Client: The target is the catalytic subunit of bacterial molybdopterin synthase: MDAPHGRDWVMVGDSPLEPEALTRWATRPECGAVVTFCGTARNSSTSEHEIQALEYDTSVELAEDRVRQVISLARSRWPMLGAIAVHHRVGLVRLREPAVVIVVSSPHRAAAYEASQFCIDTVKRCVPMWKREIWEGGSAWSEEAQDLLSVDDVGAGK

My starting design is a 66-residue minibinder: MIRIRKEGNRYRAEVRIRRPDGGEFEVIAKNLTKRQLILLLRFLISKVDDEEDREELERALREVEQ

Predicted complex (target, then binder):
């Protein structure tokens, strides 16, 4: 997938995520900090099975729309941010692979860290994403209900 | 169960439907635009196996699209 020319890069899809490419894309001459967060698949969960893989499913268009709202709110809170990338995997994610990558650049490190944390927390609360856990001999969709908050509500409740 | 309320120019959706592999597929989504609601309903229709749930979702989608 070709990197966009603008400052926002949203992708929800079934291609492997590329944290290094996103980090390079977010590095800008006016920015002295780049923060990269990877949410990766690991072998344990609340289900207490030994996880071998995850599968994510969603309405891609709806998820991308919600991610754009998250980015818009981040930019309103931190007007100095440079580039923001939010990529989420759909389909199969094996152990040690990233399921979500968030990259934020800014002139100085404080805003990059703060906005990166805000983006991942808000994505988890506002973007529809259904997870199936896969183990030897079985699988199950996560038991937790999707309680999708409005992006505006997260801003108010913080 | 499917409950959709129009709140001004936005929508709230509460959906609890049976999954093909057991359990429930539950989502509560606030402040949806009309387009987002349509996308959500179409996605859920593609995932539901129970005929009664599918018919309820399809009815809701038709009403929103009109």
């Amino acid at each position: 997938m070709d990197a966009p020319h603008g400052r926002d890069w949203v992708m929800v899809g079934d291609s492997p995520l590329e944290p290094e490419a996103l980090t390079r894309w977010a590095t800008r001459p006016e920015c002295g900090a780049v923060v990269t967060f990877c949410g990766t698949a690991r072998n344990s969960s609340t289900s207490e099975h030994e996880i071998q893989a995850l599968e994510y499913d969603t309405s891609v268009e709806l998820a991308e729309d919600r991610v754009r709202q998250v980015i818009s709110l981040a930019r309103s809170r931190w007007p100095m941010l440079g580039a923001i990338a939010v990529h989420h995997r759909v389909g199969l994610v094996r152990l040690r692979e990233p399921a979500v990558v968030i990259v934020v650049s800014s002139p100085h490190r404080a805003a990059a860290y703060e906005a990166s944390q805000f983006c991942i927390d808000t994505v988890k609360r506002c973007v529809p994403m259904w997870k199936r856990e896969i183990w030897e001999g079985g699988s199950a969709w996560s038991e937790e209900a999707q309680d999708l908050l409005s992006v505006d509500d997260v801003g108010a409740g913080k | 169960m499917i409950r959709i309320r129009k709140e001004g120019n936005r929508y709230r959706a509460e959906v609890r439907i049976r999954r093909p592999d057991g359990g429930e597929f539950e989502v509560i989504a606030k402040n949806l635009t009309k387009r987002q609601l349509i996308l959500l309903l179409r996605f859920l229709i593609s995932k539901v196996d129970d005929e009664e749930d599918r018919e309820e979702l399809e009815r809701a989608l038709r009403e929103v699209e009109q």

How does it sit?

Consultant: The structures and binding effects here are all computed, not measured. The binder's third strand pairs backbone to backbone with target Gln146 and Leu148, while its Phe25 and Val27 rest against target Trp130. Its first helix lies across target Asp57, Glu61, Leu62 and Asp65, and its Arg19 and Asp21 meet target Trp141.

Client: Each step mutates the parent, the best binder so far. Glu24, on the third strand, has no stable target contact. Is the binder improved by tyrosine in place of Glu24?

Consultant: It appears so in the prediction, and Tyr24 joins the parent. It only grazes target Trp130, so its contacts hardly explain the gain.

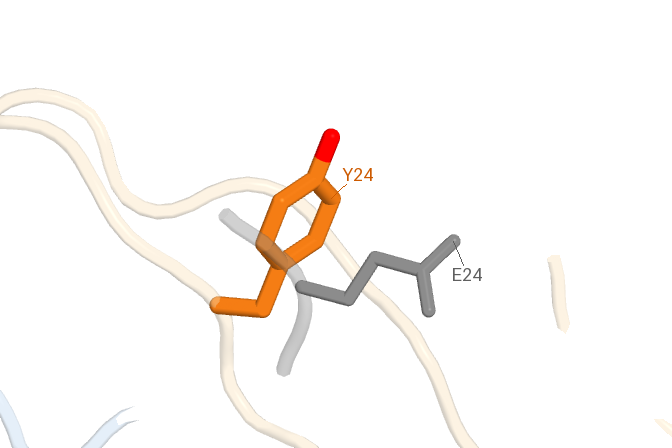
Tyrosine (orange) in place of binder Glu24 (gray), with no target residue, otherwise blue, near enough to draw. Only one of the repeated predictions is pictured each time, with dashes for its possible hydrogen bonds; some don't hold up in repeat predictions, and the text doesn't count them.

Client: Our loop residue Asp21 hydrogen-bonds to target Trp141. In the model, does isoleucine in place of Asp21 tighten or loosen the complex?

Consultant: It loosens the modelled complex. Isoleucine merely brushes Trp141, and its side chain cannot hydrogen-bond, which probably matters. Salt bridges from binder Arg10 to target Asp152 and binder Arg19 to target Asp57 also disappear.

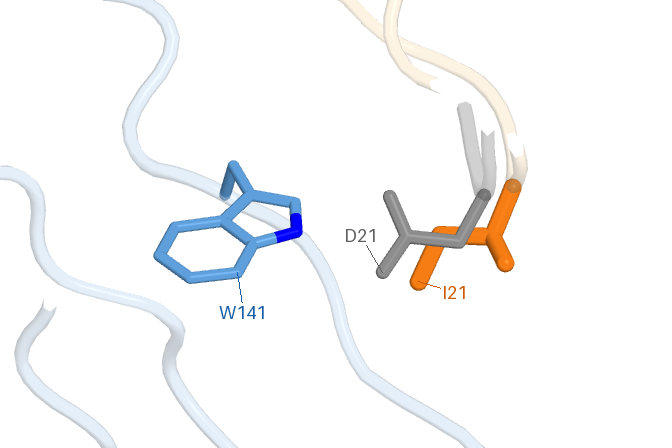
Isoleucine in place of binder Asp21, beside target Trp141.

Client: Our second-strand Arg19 pairs with target Asp57 and leans on Trp141, while our Tyr24 grazes target Trp130. Would you expect asparagine in place of Arg19, with arginine in place of Tyr24, to destabilise the complex?

Consultant: Yes, it is likely destabilised. The binder shifts: Asn19 touches target Trp141 and hydrogen-bonds to Trp130, and Arg24 skims target Glu143. The Asp57 pairing and our Asp21 hydrogen bond are lost, but either mutation could be responsible.

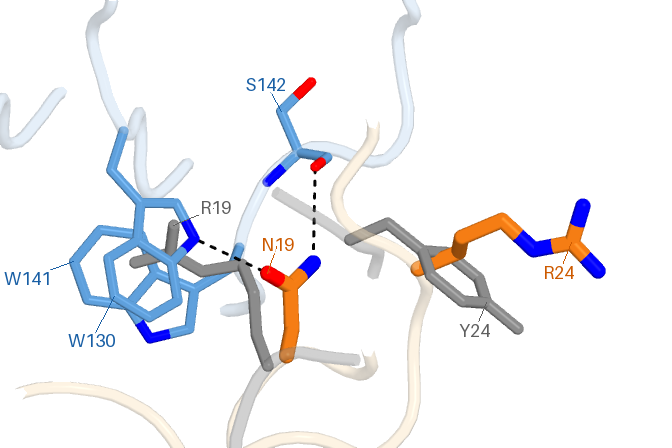
Asparagine in place of binder Arg19 and arginine in place of Tyr24, with the old binder overlaid on the new pose near target Trp130, Trp141 and Ser142.

Client: On our third strand, Gly22 brushes target Trp141, and Lys30 salt-bridges target Asp147 and bonds to Leu148's backbone. Is the binder improved by valine in place of Gly22 and aspartate in place of Lys30?

Consultant: It appears not; predicted binding worsens. Val22 gains contact with target Trp141 and Glu143. Asp30 keeps the backbone bond but loses the bridge and sits near target Asp153, so repulsion may contribute.

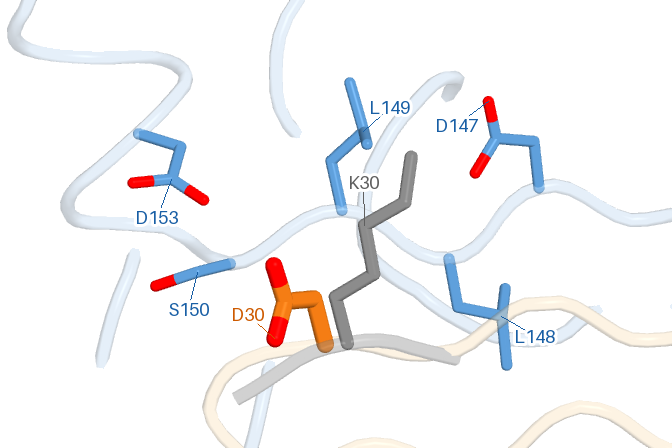
Aspartate in place of binder Lys30, near target Asp147, Leu148 and Asp153.

Client: Does glutamine in place of Arg19, our contact with target Asp57 and Trp141, tighten or loosen the modelled complex?

Consultant: It loosens it in the model. Gln19 still lies against Trp141 but has no charge to offer Asp57, and other links, including our Asp21 hydrogen bond, vanish. Arginine may help position its neighbours.

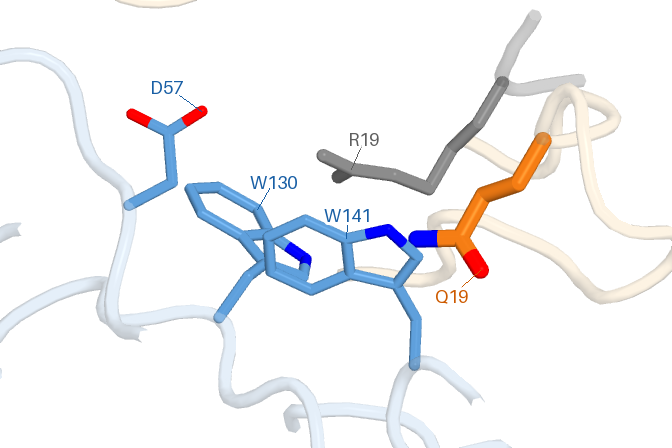
Glutamine in place of binder Arg19, with target Asp57, Trp130 and Trp141.

Client: Our third-strand Asn31 touches and hydrogen-bonds to target Ser150. Would you expect histidine in place of Asn31 to destabilise the complex?

Consultant: No, predicted stability stays about the same, so Asn31 remains. Histidine makes the same contacts, which probably explains the tie. Our Arg10 loses its bridge to target Asp152 without evident cost.

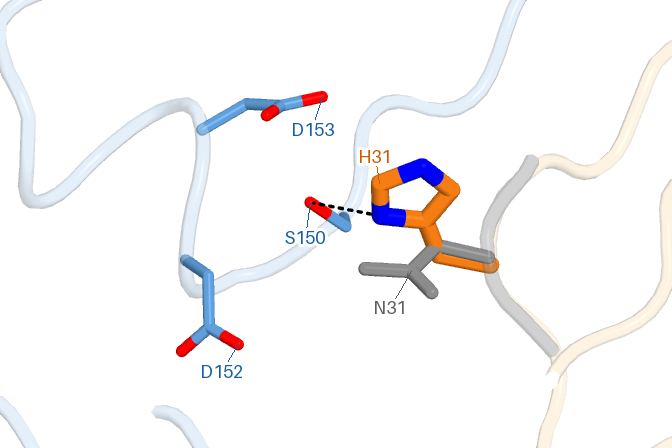
Histidine in place of binder Asn31, near target Ser150, Asp152 and Asp153.

Client: Our Lys30 pairs with target Asp147. Gln36, on our first helix, touches target Leu62 and hydrogen-bonds to Asp65, Arg66 and Gln69. Is the binder improved by histidine in place of Lys30 and lysine in place of Gln36?

Consultant: It appears not; the prediction hardly changes and the parent stands. His30 hydrogen-bonds to Asp147, while Lys36 bridges to Asp65 and rests against Leu62 and Arg66. The new polar contacts may roughly replace the old.

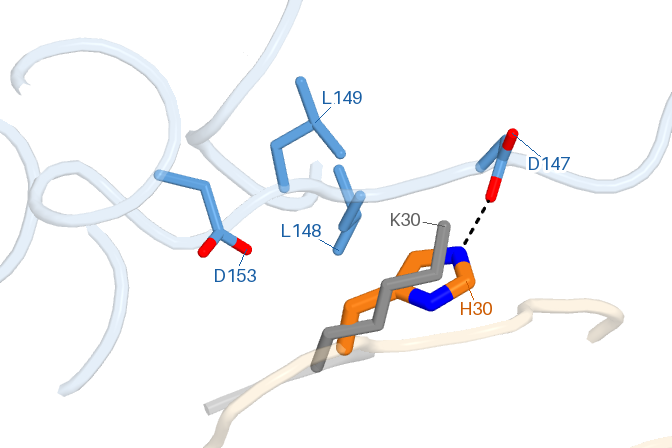
Histidine in place of binder Lys30, beside target Asp147 and Leu148.

Client: Our Phe25 sits against target Trp130, and our helix residue Leu40 against target Leu62. Does tyrosine in place of Phe25, with glutamate in place of Leu40, tighten or loosen the modelled complex?

Consultant: It loosens it greatly, and the model finds no reliable placement for the binder. Burying a new hydroxyl or charge could be costly, but there are no trustworthy contacts to confirm either explanation.

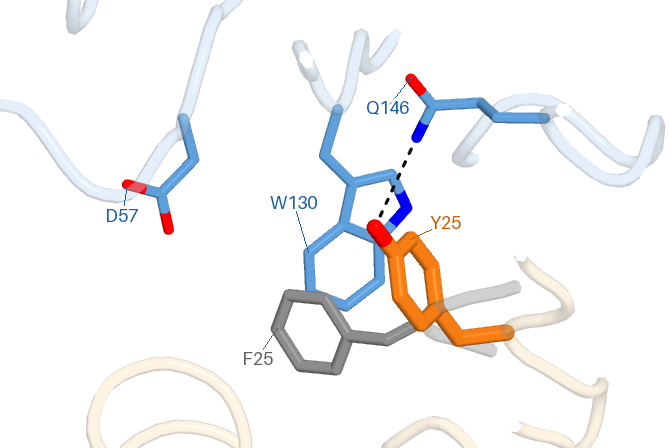
Tyrosine in place of binder Phe25, with target Asp57, Trp130 and Gln146.

Client: Our Ile28 pairs through its backbone with target Gln146 and Leu148. Would you expect valine in place of Ile28 to destabilise the complex?

Consultant: No, modelled stability is much the same, and Ile28 stays. The backbone bonds persist, presumably because both residues are beta-branched and suit a strand.

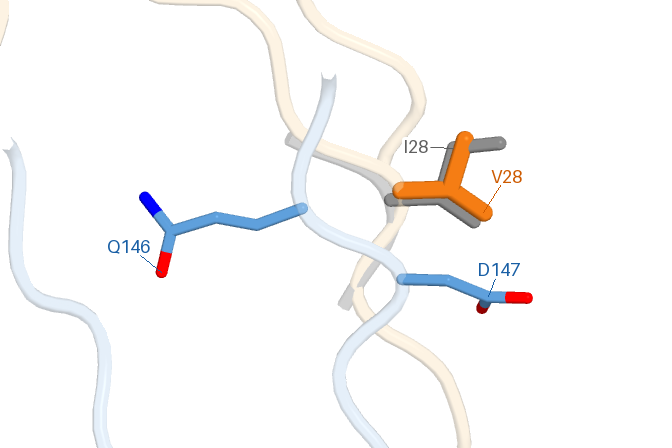
Valine in place of binder Ile28, beside target Gln146 and Asp147.

Client: Our Arg19 meets target Asp57 and Trp141, and our Lys30 meets target Asp147 and Leu148. Is the binder improved by glutamate in place of Arg19 and leucine in place of Lys30?

Consultant: It appears not; predicted binding worsens sharply. Glu19 has no lasting contact, and our Asp21 lets go of Trp141. Leu30 touches target Ser150 and bonds through its backbone to Arg66 and Leu148, but cannot pair with Asp147. Removing positive charges facing an acidic surface is a plausible cause.

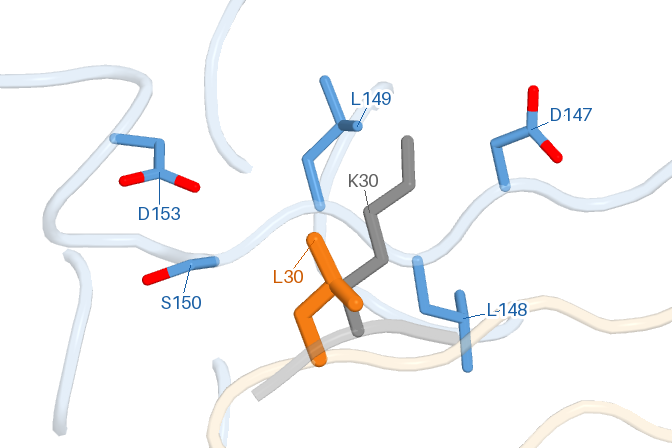
Leucine in place of binder Lys30, near target Asp147, Leu148 and Ser150.

Client: Our Phe25 contacts target Trp130, while Glu56, on our second helix, has no steady target partner. Does methionine in place of Phe25, with alanine in place of Glu56, tighten or loosen the complex?

Consultant: Neither; the modelled complex is about as stable, and the parent is kept. Met25 still covers Trp130 and Ala56 stays uninvolved, suggesting position 25 needs no aromatic ring. Our Arg19 loses its bridge to target Asp57, so that bridge alone may not explain arginine's value.

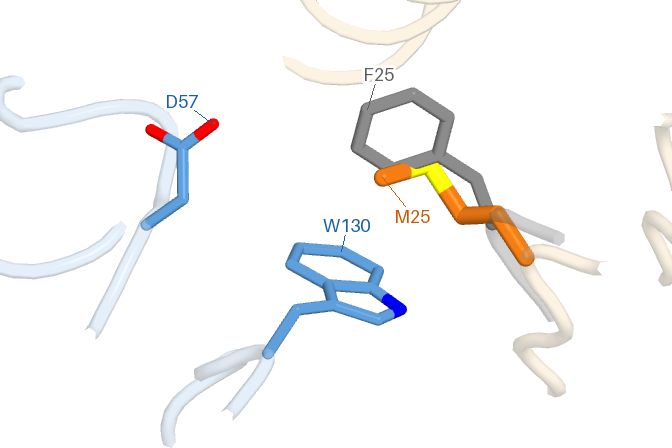
Methionine in place of binder Phe25, with target Asp57 and Trp130.

Client: Our Glu26 touches target Ala145 and pairs with Gln146's backbone; our helix residue Leu39 lies on target Glu61 and Leu62. Would you expect lysine in place of Glu26 and glutamate in place of Leu39 to destabilise the complex?

Consultant: Yes, destabilisation is predicted. Lys26 gains a salt bridge to target Glu143 and a backbone hydrogen bond to Trp130, but Glu39 loses Leu62 and puts negative charge beside Glu61. That penalty may outweigh the gains.

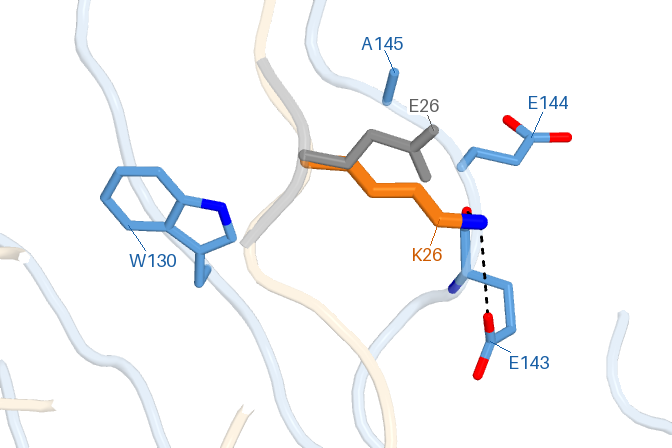
Lysine in place of binder Glu26, near target Trp130, Glu143 and Ala145.

Client: With our Glu26 on target Ala145 and our Lys30 bridging to target Asp147, is the binder improved by alanine in place of Glu26 and arginine in place of Lys30?

Consultant: It appears so; predicted binding improves, and both enter the parent. The old contacts survive, while the backbones of Ala26 and Arg30 gain hydrogen bonds to target Trp130 and Arg66 respectively. Shedding negative charge beside an acidic stretch may help, though neither mutation can take sole credit.

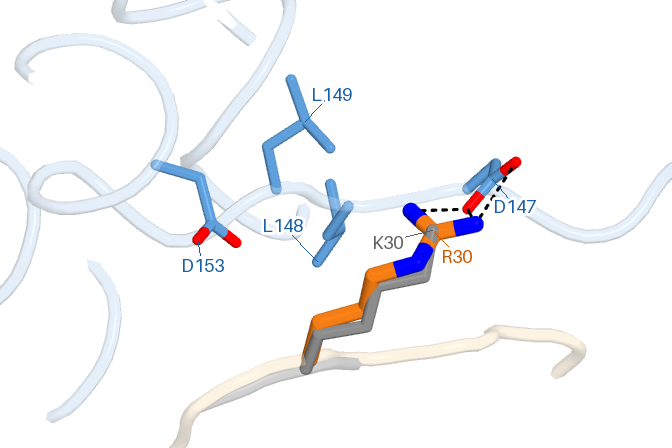
Arginine in place of binder Lys30, near target Asp147, Leu148 and Asp153.

Client: Our Asp21 bonds to target Trp141, and our Gln36 to target Asp65, Arg66 and Gln69. Does arginine in place of Asp21, with leucine in place of Gln36, tighten or loosen the complex?

Consultant: It loosens the modelled complex severely. Arg21 finds no stable partner, and Leu36 touches target Leu62 and Asp65 without hydrogen bonding. Losing polar links at both sites probably hurts.

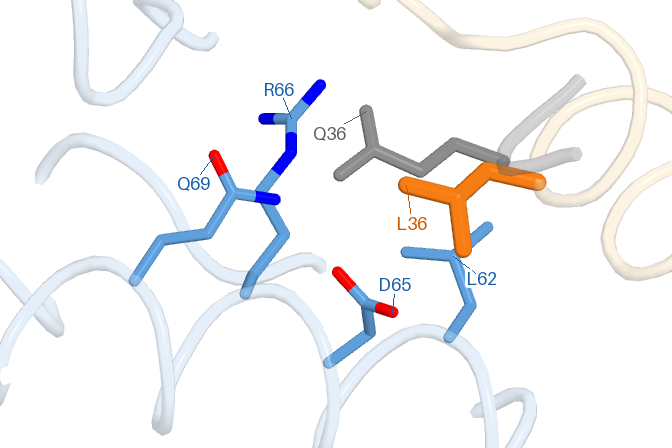
Leucine in place of binder Gln36, among target Leu62, Asp65, Arg66 and Gln69.

Client: Our helix residue Phe43 nestles against target Asp57, Thr58, Ser59 and Trp130, and our Arg19 against target Asp57 and Trp141. Would you expect methionine in place of Arg19 and leucine in place of Phe43 to destabilise the complex?

Consultant: Yes, it is likely much less stable. No dependable arrangement is predicted, so contacts offer no explanation. Leucine may underfill the ring's space, but replacing Arg19 already hurts by itself.

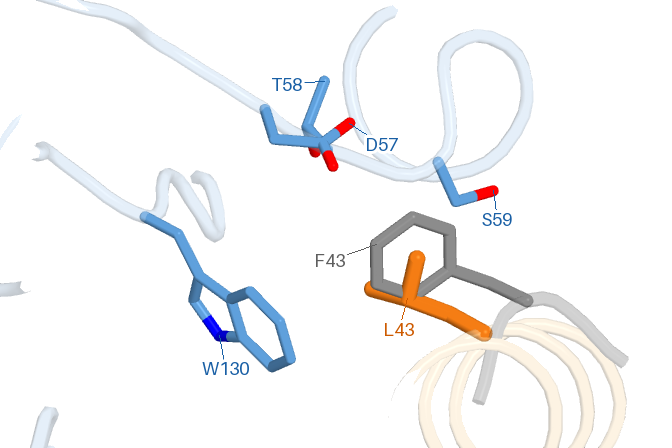
Leucine in place of binder Phe43, with target Asp57, Thr58, Ser59 and Trp130.

Client: Lys47, on our first helix, salt-bridges target Asp57. Is the binder improved by proline in place of Lys47?

Consultant: It appears not; predicted binding barely moves, and Lys47 stays. Pro47 makes no steady target contact, so the bridge seems dispensable. Proline often disrupts helices, so don't generalise this tolerance.

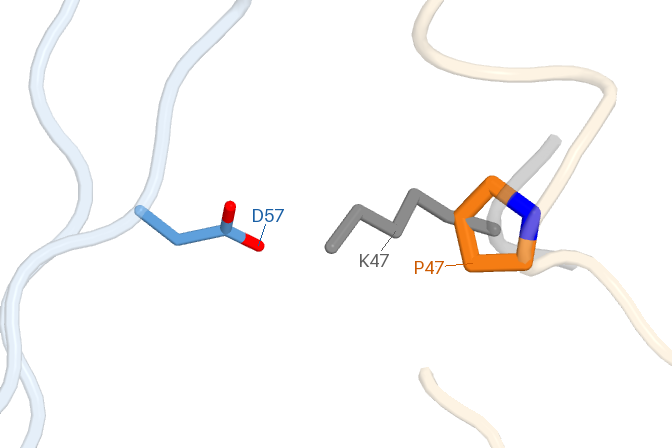
Proline in place of binder Lys47, with target Asp57.

Client: Our Phe25 rests on target Trp130, and our Gln36 meets target Leu62, Asp65, Arg66 and Gln69. Does leucine in place of Phe25, with glutamate in place of Gln36, tighten or loosen the complex?

Consultant: It tightens the modelled complex, and both are kept. Leu25 still contacts Trp130, while Glu36 retains Leu62 and Gln69 and forms a salt bridge with Arg66. Our Leu40 leaves Leu62, but our third strand gains contact with target Ala145, Leu148 and Asp153. The charge pair, the closer strand or both may account for it.

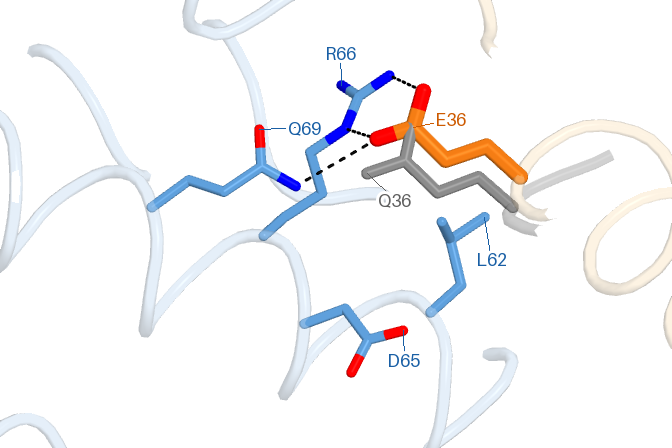
Glutamate in place of binder Gln36, among target Leu62, Asp65, Arg66 and Gln69.

Client: Which design is best overall?

Consultant: The one carrying Tyr24, Leu25, Ala26, Arg30 and Glu36, predicted to bind far better than the start: MIRIRKEGNRYRAEVRIRRPDGGYLAVIARNLTKRELILLLRFLISKVDDEEDREELERALREVEQ

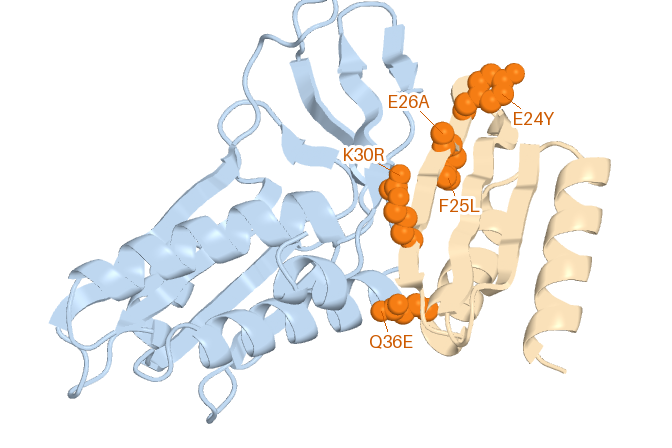
The final complex, with the target pale blue, the binder pale orange and side chains that differ from the start as orange spheres.

Client: So what does this target want from a binder?

Consultant: The predictions favor a strand whose positions 26, 28 and 30 pair with the backbone of target Gln146 and Leu148. Position 26 can be small, and 30 does well with a positive or hydrogen-donating side chain for target Asp147. They also favor keeping binder Arg19 and Asp21 beside target Trp141, since every step replacing either fares worse.

Against target Trp130, binder position 25 accepts leucine, methionine or phenylalanine. On the helix, the best design keeps hydrophobic Leu39 and Phe43, with a polar residue at 36, here glutamate facing target Arg66.

The predictions discourage acidic residues at binder positions 19 and 30, near the target's aspartates, or at 39 and 40, near its Leu62. Those warnings, like several of the preferences, come from paired mutations, so each residue's share remains an inference.